# Designing a nanobody against an NttA domain protein

A tryptophan in a loop near the end of the chain marks one edge of an otherwise largely helical site on the target, a T2SS substrate NttA domain-containing protein from Pseudomonadota.

Target sequence: MNVFNFGRMAGCLFLTVSIPAMANEVSREDWMNGMATALPAYFCKSDQYFRQCFNVTQIECEEMALSTTRICLAQNKNKLPAKLAMPDDGRQWGTVIGRCAGSAYGVSLHKKAVNSSKCNNADNWK

Starting nanobody: QVQLQESGGGLVQPGGSLRLSCAASGRISSAFQVSWFRQAPGKEREFVAVASAAVPIVFYADSVQGRFTVSRDDAKNTVYLQMNSLKPEDTAVYYCAIEDFRGFGPPTRYWGQGTQVTVSA

Predicted complex (target, then binder):
Amino acid sequence: MNVFNFGRMAGCLFLTVSIPAMANEVSREDWMNGMATALPAYFCKSDQYFRQCFNVTQIECEEMALSTTRICLAQNKNKLPAKLAMPDDGRQWGTVIGRCAGSAYGVSLHKKAVNSSKCNNADNWK
Amino acid sequence: QVQLQESGGGLVQPGGSLRLSCAASGRISSAFQVSWFRQAPGKEREFVAVASAAVPIVFYADSVQGRFTVSRDDAKNTVYLQMNSLKPEDTAVYYCAIEDFRGFGPPTRYWGQGTQVTVSA
């Protein structure tokens, strides 16, 4: 069973996973394991901010994104419900973890940040 | 719109201490990063420190490592830079910046107006 199936929505992280129509709960452990896979993969796609706006290889991006995702999951573990009601809990907590991991990624790679009009201004990002 | 106001600058003797404050007004997410930069006369703005608000990750420029500490008070929406063992080369205008991650593209960056720190014998 895929633990995440998010539609596209502006300004929010959506991870595509399949959700069973009748069983819409995912255990905290399963959800956290899914996030540890899904967020690095999403962050490090070739057209994503975390890949394009830092001087990193694909492998460096994935390693840093995994590291920050795991830190953010661990910090929020006790706040996560023991079972997540999909898709709403997945969307809400995916946003929480994704923003935490993205911020931590940027801090961790600050020396590799690209300075350009595209990368420095949210209004210029496609 | 977020507005940032630095305070706590001033004149101090070498070896002294100052604590700079950066108070933010307006809405920011719980997942932002704060940076401190400084600019001495005739020089480009240089990095001093960066910290995540979401997790306990912080980095300092080599020139200030061990002397400067970033902290924050989330209830007051305020970030601090504690500066100890100050040296004449620390003389600069100090700026705070906040990068607010509301999406998964580039963060929105806000700058403070700057506060002068002068270290002289």
């Amino acid at each position: 069973m895929n633990v995440f199936n998010f539609g596209r929505m502006a300004g929010c992280l959506f991870l595509t996973v399949s959700i069973p129509a009748m069983a819409n709960e995912v255990s905290r452990e399963d959800w956290m394991n899914g996030m540890a896979t899904a967020l690095p993969a999403y962050f490090c796609k070739s057209d994503q901010y975390f890949r394009q706006c830092f001087n990193v290889t694909q492998i460096e991006c994935e390693e840093m994104a995994l590291s920050t995702t795991r830190i953010c999951l661990a910090q929020n573990k006790n706040k996560l419900p023991a079972k997540l009601a999909m898709p709403d809990d997945g969307r809400q907590w995916g946003t929480v973890i994704g923003r935490c991991a993205g911020s931590a990624y940027g801090v961790s790679l600050h020396k590799k940040a690209v300075n350009s009009s595209k990368c420095n201004n949210a209004d210029n990002w496609k | 719109q977020v507005q940032l106001q630095e305070s706590g600058g001033g004149l101090v003797q070498p070896g002294g201490s100052l604590r700079l404050s950066c108070a933010a007004s307006g809405r920011i997410s719980s997942a932002f990063q704060v940076s401190w930069f400084r600019q001495a006369p005739g020089k480009e703005r240089e990095f001093v420190a960066v910290a995540s608000a979401a997790v306990p990750i912080v980095f300092y420029a080599d020139s200030v490592q061990g002397r400067f500490t970033v902290s924050r008070d989330d209830a007051k929406n305020t970030v601090y830079l504690q500066m100890n063992s100050l040296k004449p080369e620390d003389t600069a205008v100090y700026y705070c910046a906040i990068e607010d991650f509301r999406g998964f593209g580039p963060p929105t960056r806000y700058w403070g107006q700057g506060t002068q720190v002068t270290v002289s014998a």

Every structure and binding effect here is a computed prediction, however plausible, and none has been measured. Residues are numbered sequentially along each chain, without an antibody numbering scheme. Each round makes substitutions in the parent, the best design so far.

1. What happens with isoleucine in place of the binder's Val50 and threonine in place of its Gly105? Predicted binding is reduced. In CDR2, Ile50 touches the same target residues as valine, Val107 and His110. In CDR3, Thr105 rests against the target's Trp125 and Lys126, where glycine only grazed Tyr49 and Trp125. Contacts also form elsewhere, so the loss has no obvious explanation. Neither substitution is kept.

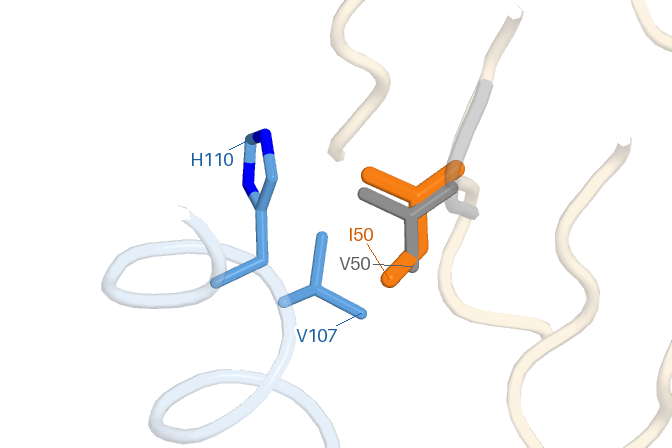
Isoleucine in place of Val50 beside target Val107 and His110, with the old side chain gray, the new one orange and target residues blue. Dashes in these pictures mark polar contacts in a single prediction; some don't hold up in repeat predictions, and the text doesn't count them.

2. How does the binder fare with asparagine in place of Ala31 and aspartate in place of Ser52? It is predicted to bind more weakly. Asn31 in CDR1 keeps alanine's contact with target Arg99 and adds a hydrogen bond to the backbone of target Cys100. Asp52 in CDR2 bonds to target Ser103, which serine only brushed. However, the binder's Phe32 loses its backbone bond to Ser103, so the new bonds may come at the expense of existing ones. The parent stays.

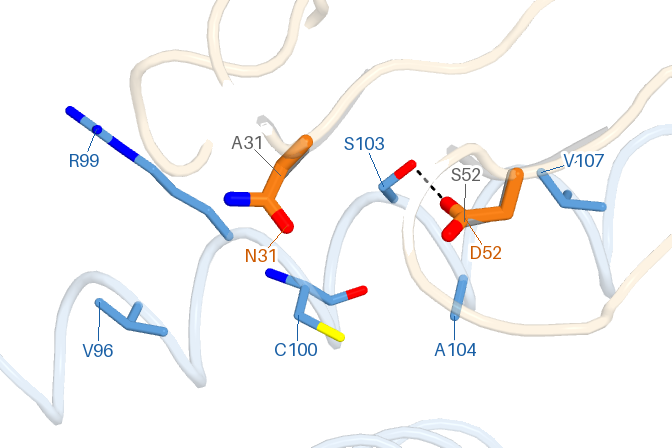
Asparagine in place of Ala31 and aspartate in place of Ser52, near target Arg99, Cys100 and Ser103.

3. What does tyrosine in place of the binder's Arg102 do? It is predicted to weaken binding, and is dropped. The backbone of this CDR3 arginine hydrogen-bonds to target Arg99, whereas tyrosine hardly reaches that residue. The ring may shift the loop: even a backbone bond can depend on the side chain.

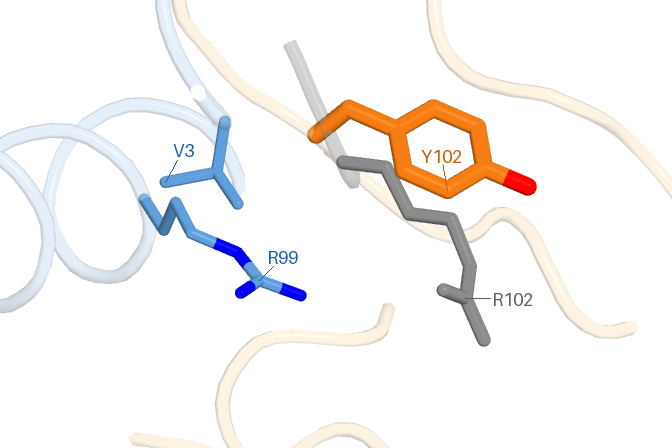
Tyrosine in place of Arg102, with target Val3 and Arg99.

4. What follows from leucine in place of Val50 and tyrosine in place of Pro106 in the binder? The modelled interface deteriorates sharply, leaving no reliable binding mode. In the parent, Val50 meets target Val107 and His110, while Pro106 in CDR3 nestles against target Tyr49, Ala122 and Trp125. Tyrosine is much larger and lacks proline's backbone constraint, but either substitution could be responsible. Both are discarded.

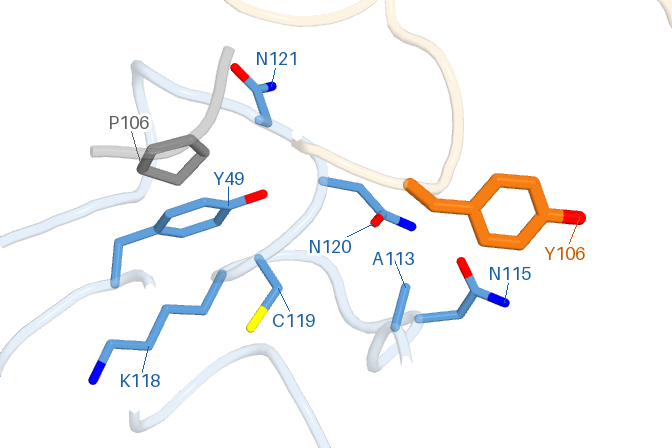
Tyrosine in place of Pro106, overlaid on the parent's pose near target Tyr49, Cys119 and Asn120.

5. What about methionine in place of the binder's Phe59 and tryptophan in place of its Pro107? This is a far poorer predicted binder, with no dependable placement on the target. Phe59 in CDR2 had covered target Val107, Ser108 and His110, and Pro107 in CDR3 had leaned on target Tyr49. Replacing both rigid rings may disturb both patches, though their effects cannot be separated here. The parent stands.

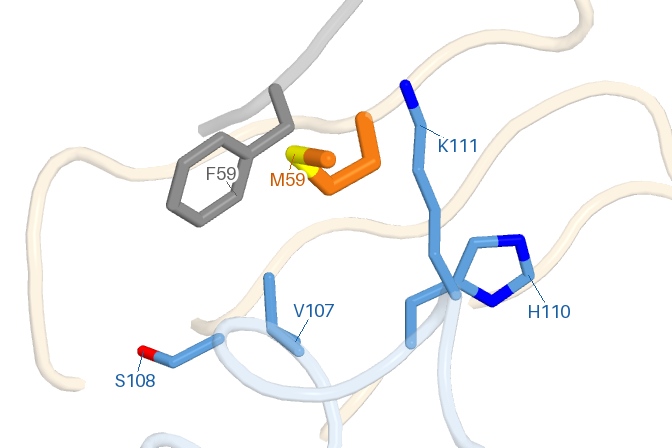
Methionine in place of Phe59, with target Val107, Ser108, His110 and Lys111.

6. How does leucine in place of the binder's Phe32 affect the complex? Predicted binding is reduced, so phenylalanine stays. Its backbone hydrogen bond to target Ser103 gives way to a marginal contact. The aromatic ring may help hold CDR1 in position for that bond.

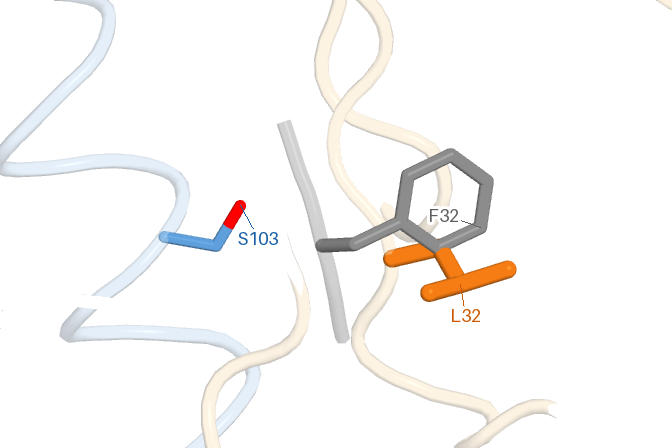
Leucine in place of Phe32, beside target Ser103.

7. What is the effect of leucine in place of the binder's Gly105? The variant is predicted to bind more weakly and is set aside. Leucine only skims target Phe50 and Lys126. Despite gains elsewhere, the binder's Arg102 loses its bond to target Arg99, and its Pro106 leaves target Ala122. CDR3 may need glycine's backbone freedom, which would also fit round 1.

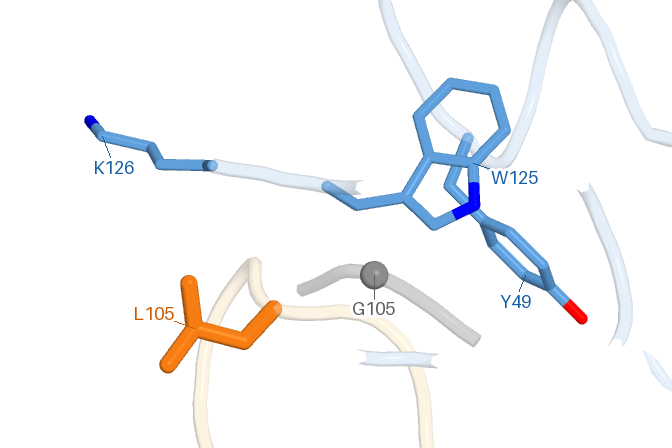
Leucine in place of Gly105, with target Tyr49, Trp125 and Lys126.

8. What comes of serine in place of Ala54 and alanine in place of Val58, both in the binder's CDR2? The pair is predicted to strengthen binding, and both enter the parent. Ser54 keeps alanine's contact with target Cys100 but loses the backbone bond to target Gln75, which the binder's Val55 now touches. Position 58 has no lasting target contact before or after. These contacts do not explain the gain or show which substitution supplies it.

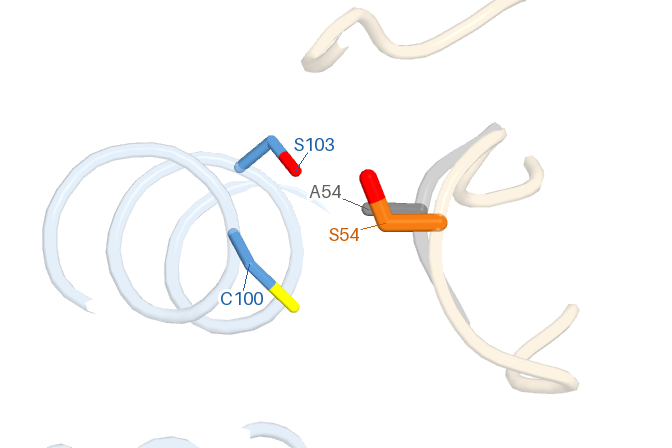
Serine in place of Ala54, with target Cys100 and Ser103.

9. How does the binder respond to isoleucine in place of Ser52 and threonine in place of Gly105? Predicted binding is greatly reduced, and the complex cannot be modelled with confidence. Ser52 had lain at the fringe of target Ser103 and Val107, and Gly105 near target Tyr49 and Trp125. Thr105 still allowed a complex in round 1, so crowding by Ile52 is a reasonable but unproven suspect. Neither is kept.

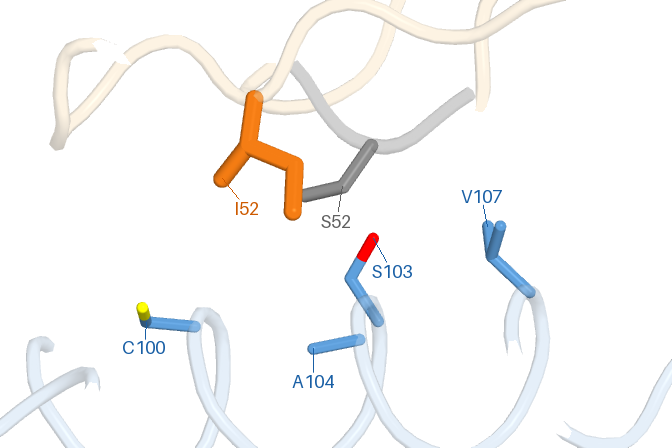
Isoleucine in place of Ser52, with target Cys100, Ser103, Ala104 and Val107.

10. What does glutamate in place of the binder's Pro56 bring? The modelled interface deteriorates greatly, and proline is retained. Either residue makes only glancing contact with target Gln75. Yet the binder's Val55 loses target Cys72, and its distant Pro107 loses target Tyr49. Proline probably shapes CDR2 in a way that seats the whole nanobody.

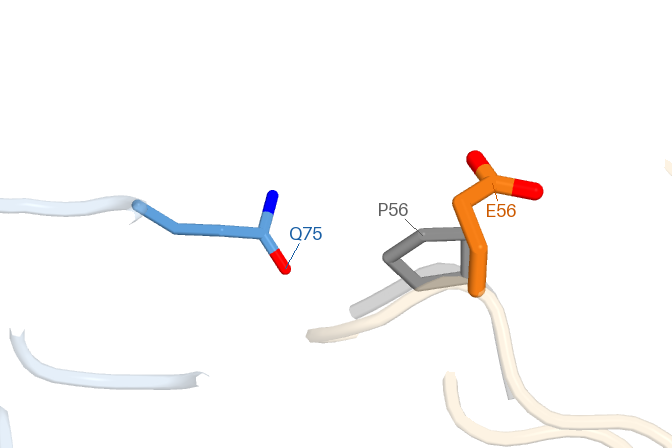
Glutamate in place of Pro56, near target Gln75.

11. What happens with isoleucine in place of the binder's Gln33? The variant is predicted to bind more tightly and becomes the parent. This CDR1 glutamine touched target Val107 and hydrogen-bonded to its backbone. Isoleucine gives up the bond but lies across target Ser103, Gly106 and Val107. A shorter side chain may fit better against this helix face, where glycine leaves the backbone exposed.

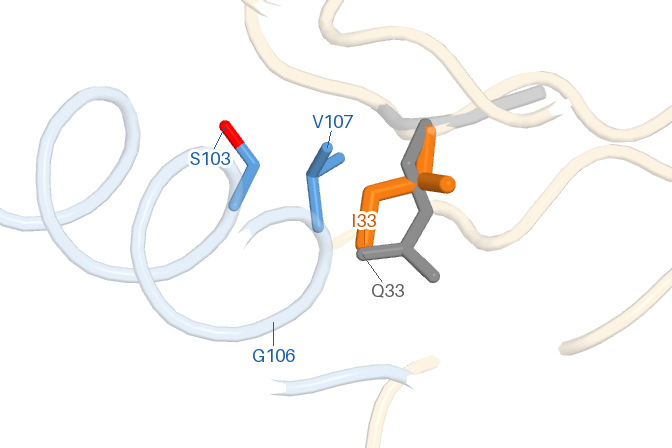
Isoleucine in place of Gln33, with target Ser103, Gly106 and Val107.

12. How do aspartate in place of the binder's Ser30 and arginine in place of its Thr108 play out? Predicted binding is improved, and both are carried forward. Neither original residue had a persistent target contact. Now Asp30 in CDR1 forms a salt bridge with target Arg99, while Arg108 in CDR3 just brushes target Ala122. The binder's Ser54 also trades contact with target Cys100 for a hydrogen bond to target Ser103. Charge pairing is a plausible cause, though Asp30 is not tested alone.

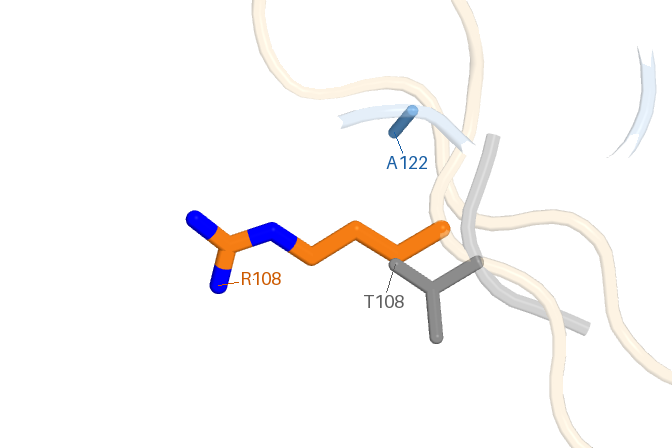
Arginine in place of Thr108, near target Ala122.

13. What results from leucine in place of Ile33 and asparagine in place of Val50 in the binder? This is a much poorer predicted binder, without a trustworthy bound arrangement. Both original residues sit against target Val107. Leucine branches differently and asparagine brings a polar amide, so either could spoil the fit around that nonpolar side chain. The parent is retained.

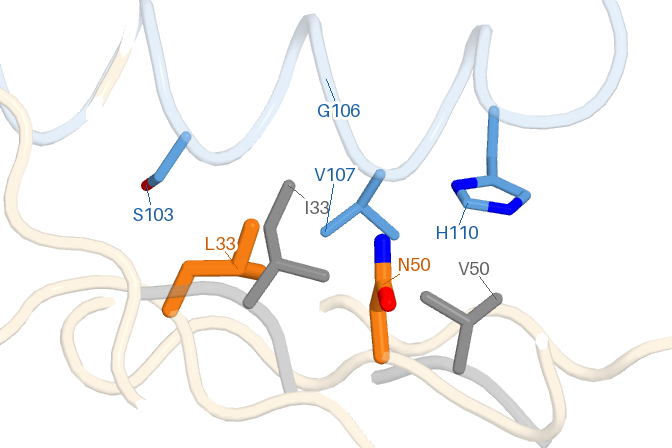
Leucine in place of Ile33 and asparagine in place of Val50, with target Ser103, Gly106, Val107 and His110.

14. What does methionine in place of the binder's Phe59 do by itself? It is predicted to weaken binding and is not kept. Methionine holds on to target Val107 and reaches Lys111, but abandons Ser108 and His110. The binder's Ser54 and Arg109 also lose hydrogen bonds to target Ser103 and Tyr49, respectively. A flat ring appears to cover this patch better than a flexible chain. The loss is milder than in round 5, hinting that Trp107 contributed there, although the parents differ.

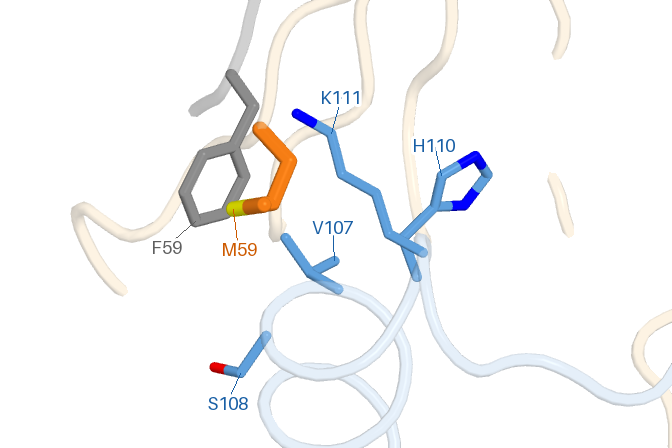
Methionine in place of Phe59, beside target Val107, Ser108, His110 and Lys111.

15. What is the effect of asparagine in place of the binder's Ile33? Predicted binding is essentially unchanged, so the parent stays. Asparagine still touches target Ser103 and Val107 and, although it loses Gly106, hydrogen-bonds to the backbone of Ser103. The binder's Ser54 meanwhile loses its own bond to Ser103. Compact shape may matter more at position 33 than polarity.

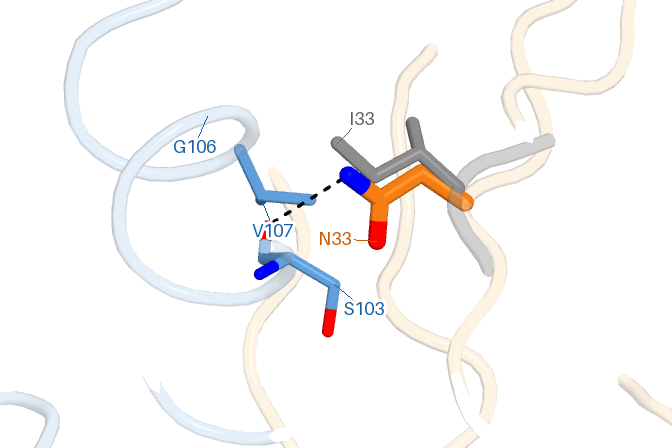
Asparagine in place of Ile33, with target Ser103, Gly106 and Val107.

The best design comes from round 12 and is predicted to bind far more tightly than the starting nanobody. It carries Asp30, Ile33, Ser54, Ala58 and Arg108.

Its sequence: QVQLQESGGGLVQPGGSLRLSCAASGRISDAFIVSWFRQAPGKEREFVAVASASVPIAFYADSVQGRFTVSRDDAKNTVYLQMNSLKPEDTAVYYCAIEDFRGFGPPRRYWGQGTQVTVSA

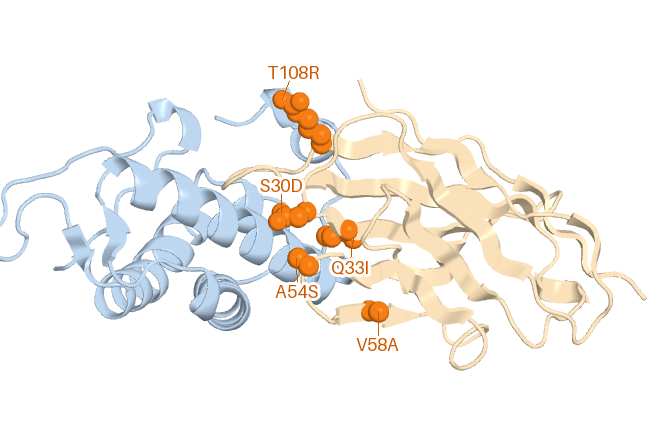
The whole final complex, with the target pale blue, the binder pale orange and side chains that differ from the start as orange spheres.

The predictions favor a binder that closely follows the target helix running from Arg99 to His110. Around target Val107, they favor a compact isoleucine or asparagine at binder position 33, valine at 50 and an aromatic ring at 59. Target Arg99 appears to welcome an acidic partner at binder position 30, and target Ser103 a small hydroxyl at 54, though each arrives with a second substitution.

In the binder's CDR3, Phe104 fills a largely nonpolar patch that includes target Leu39, Tyr42 and Phe43, and Arg109 hydrogen-bonds to target Tyr49 and the backbone of Cys119 and Asn120. Neither is varied here. The binder's Pro106 and Pro107 also lie against target Tyr49, with Pro106 reaching Trp125.

The predictions also favor keeping the binder's Phe32, Pro56, Arg102 and Gly105, which may matter chiefly by shaping the loops. They discourage larger side chains at binder positions 50, 52, 106 and 107, although that evidence comes only from paired substitutions.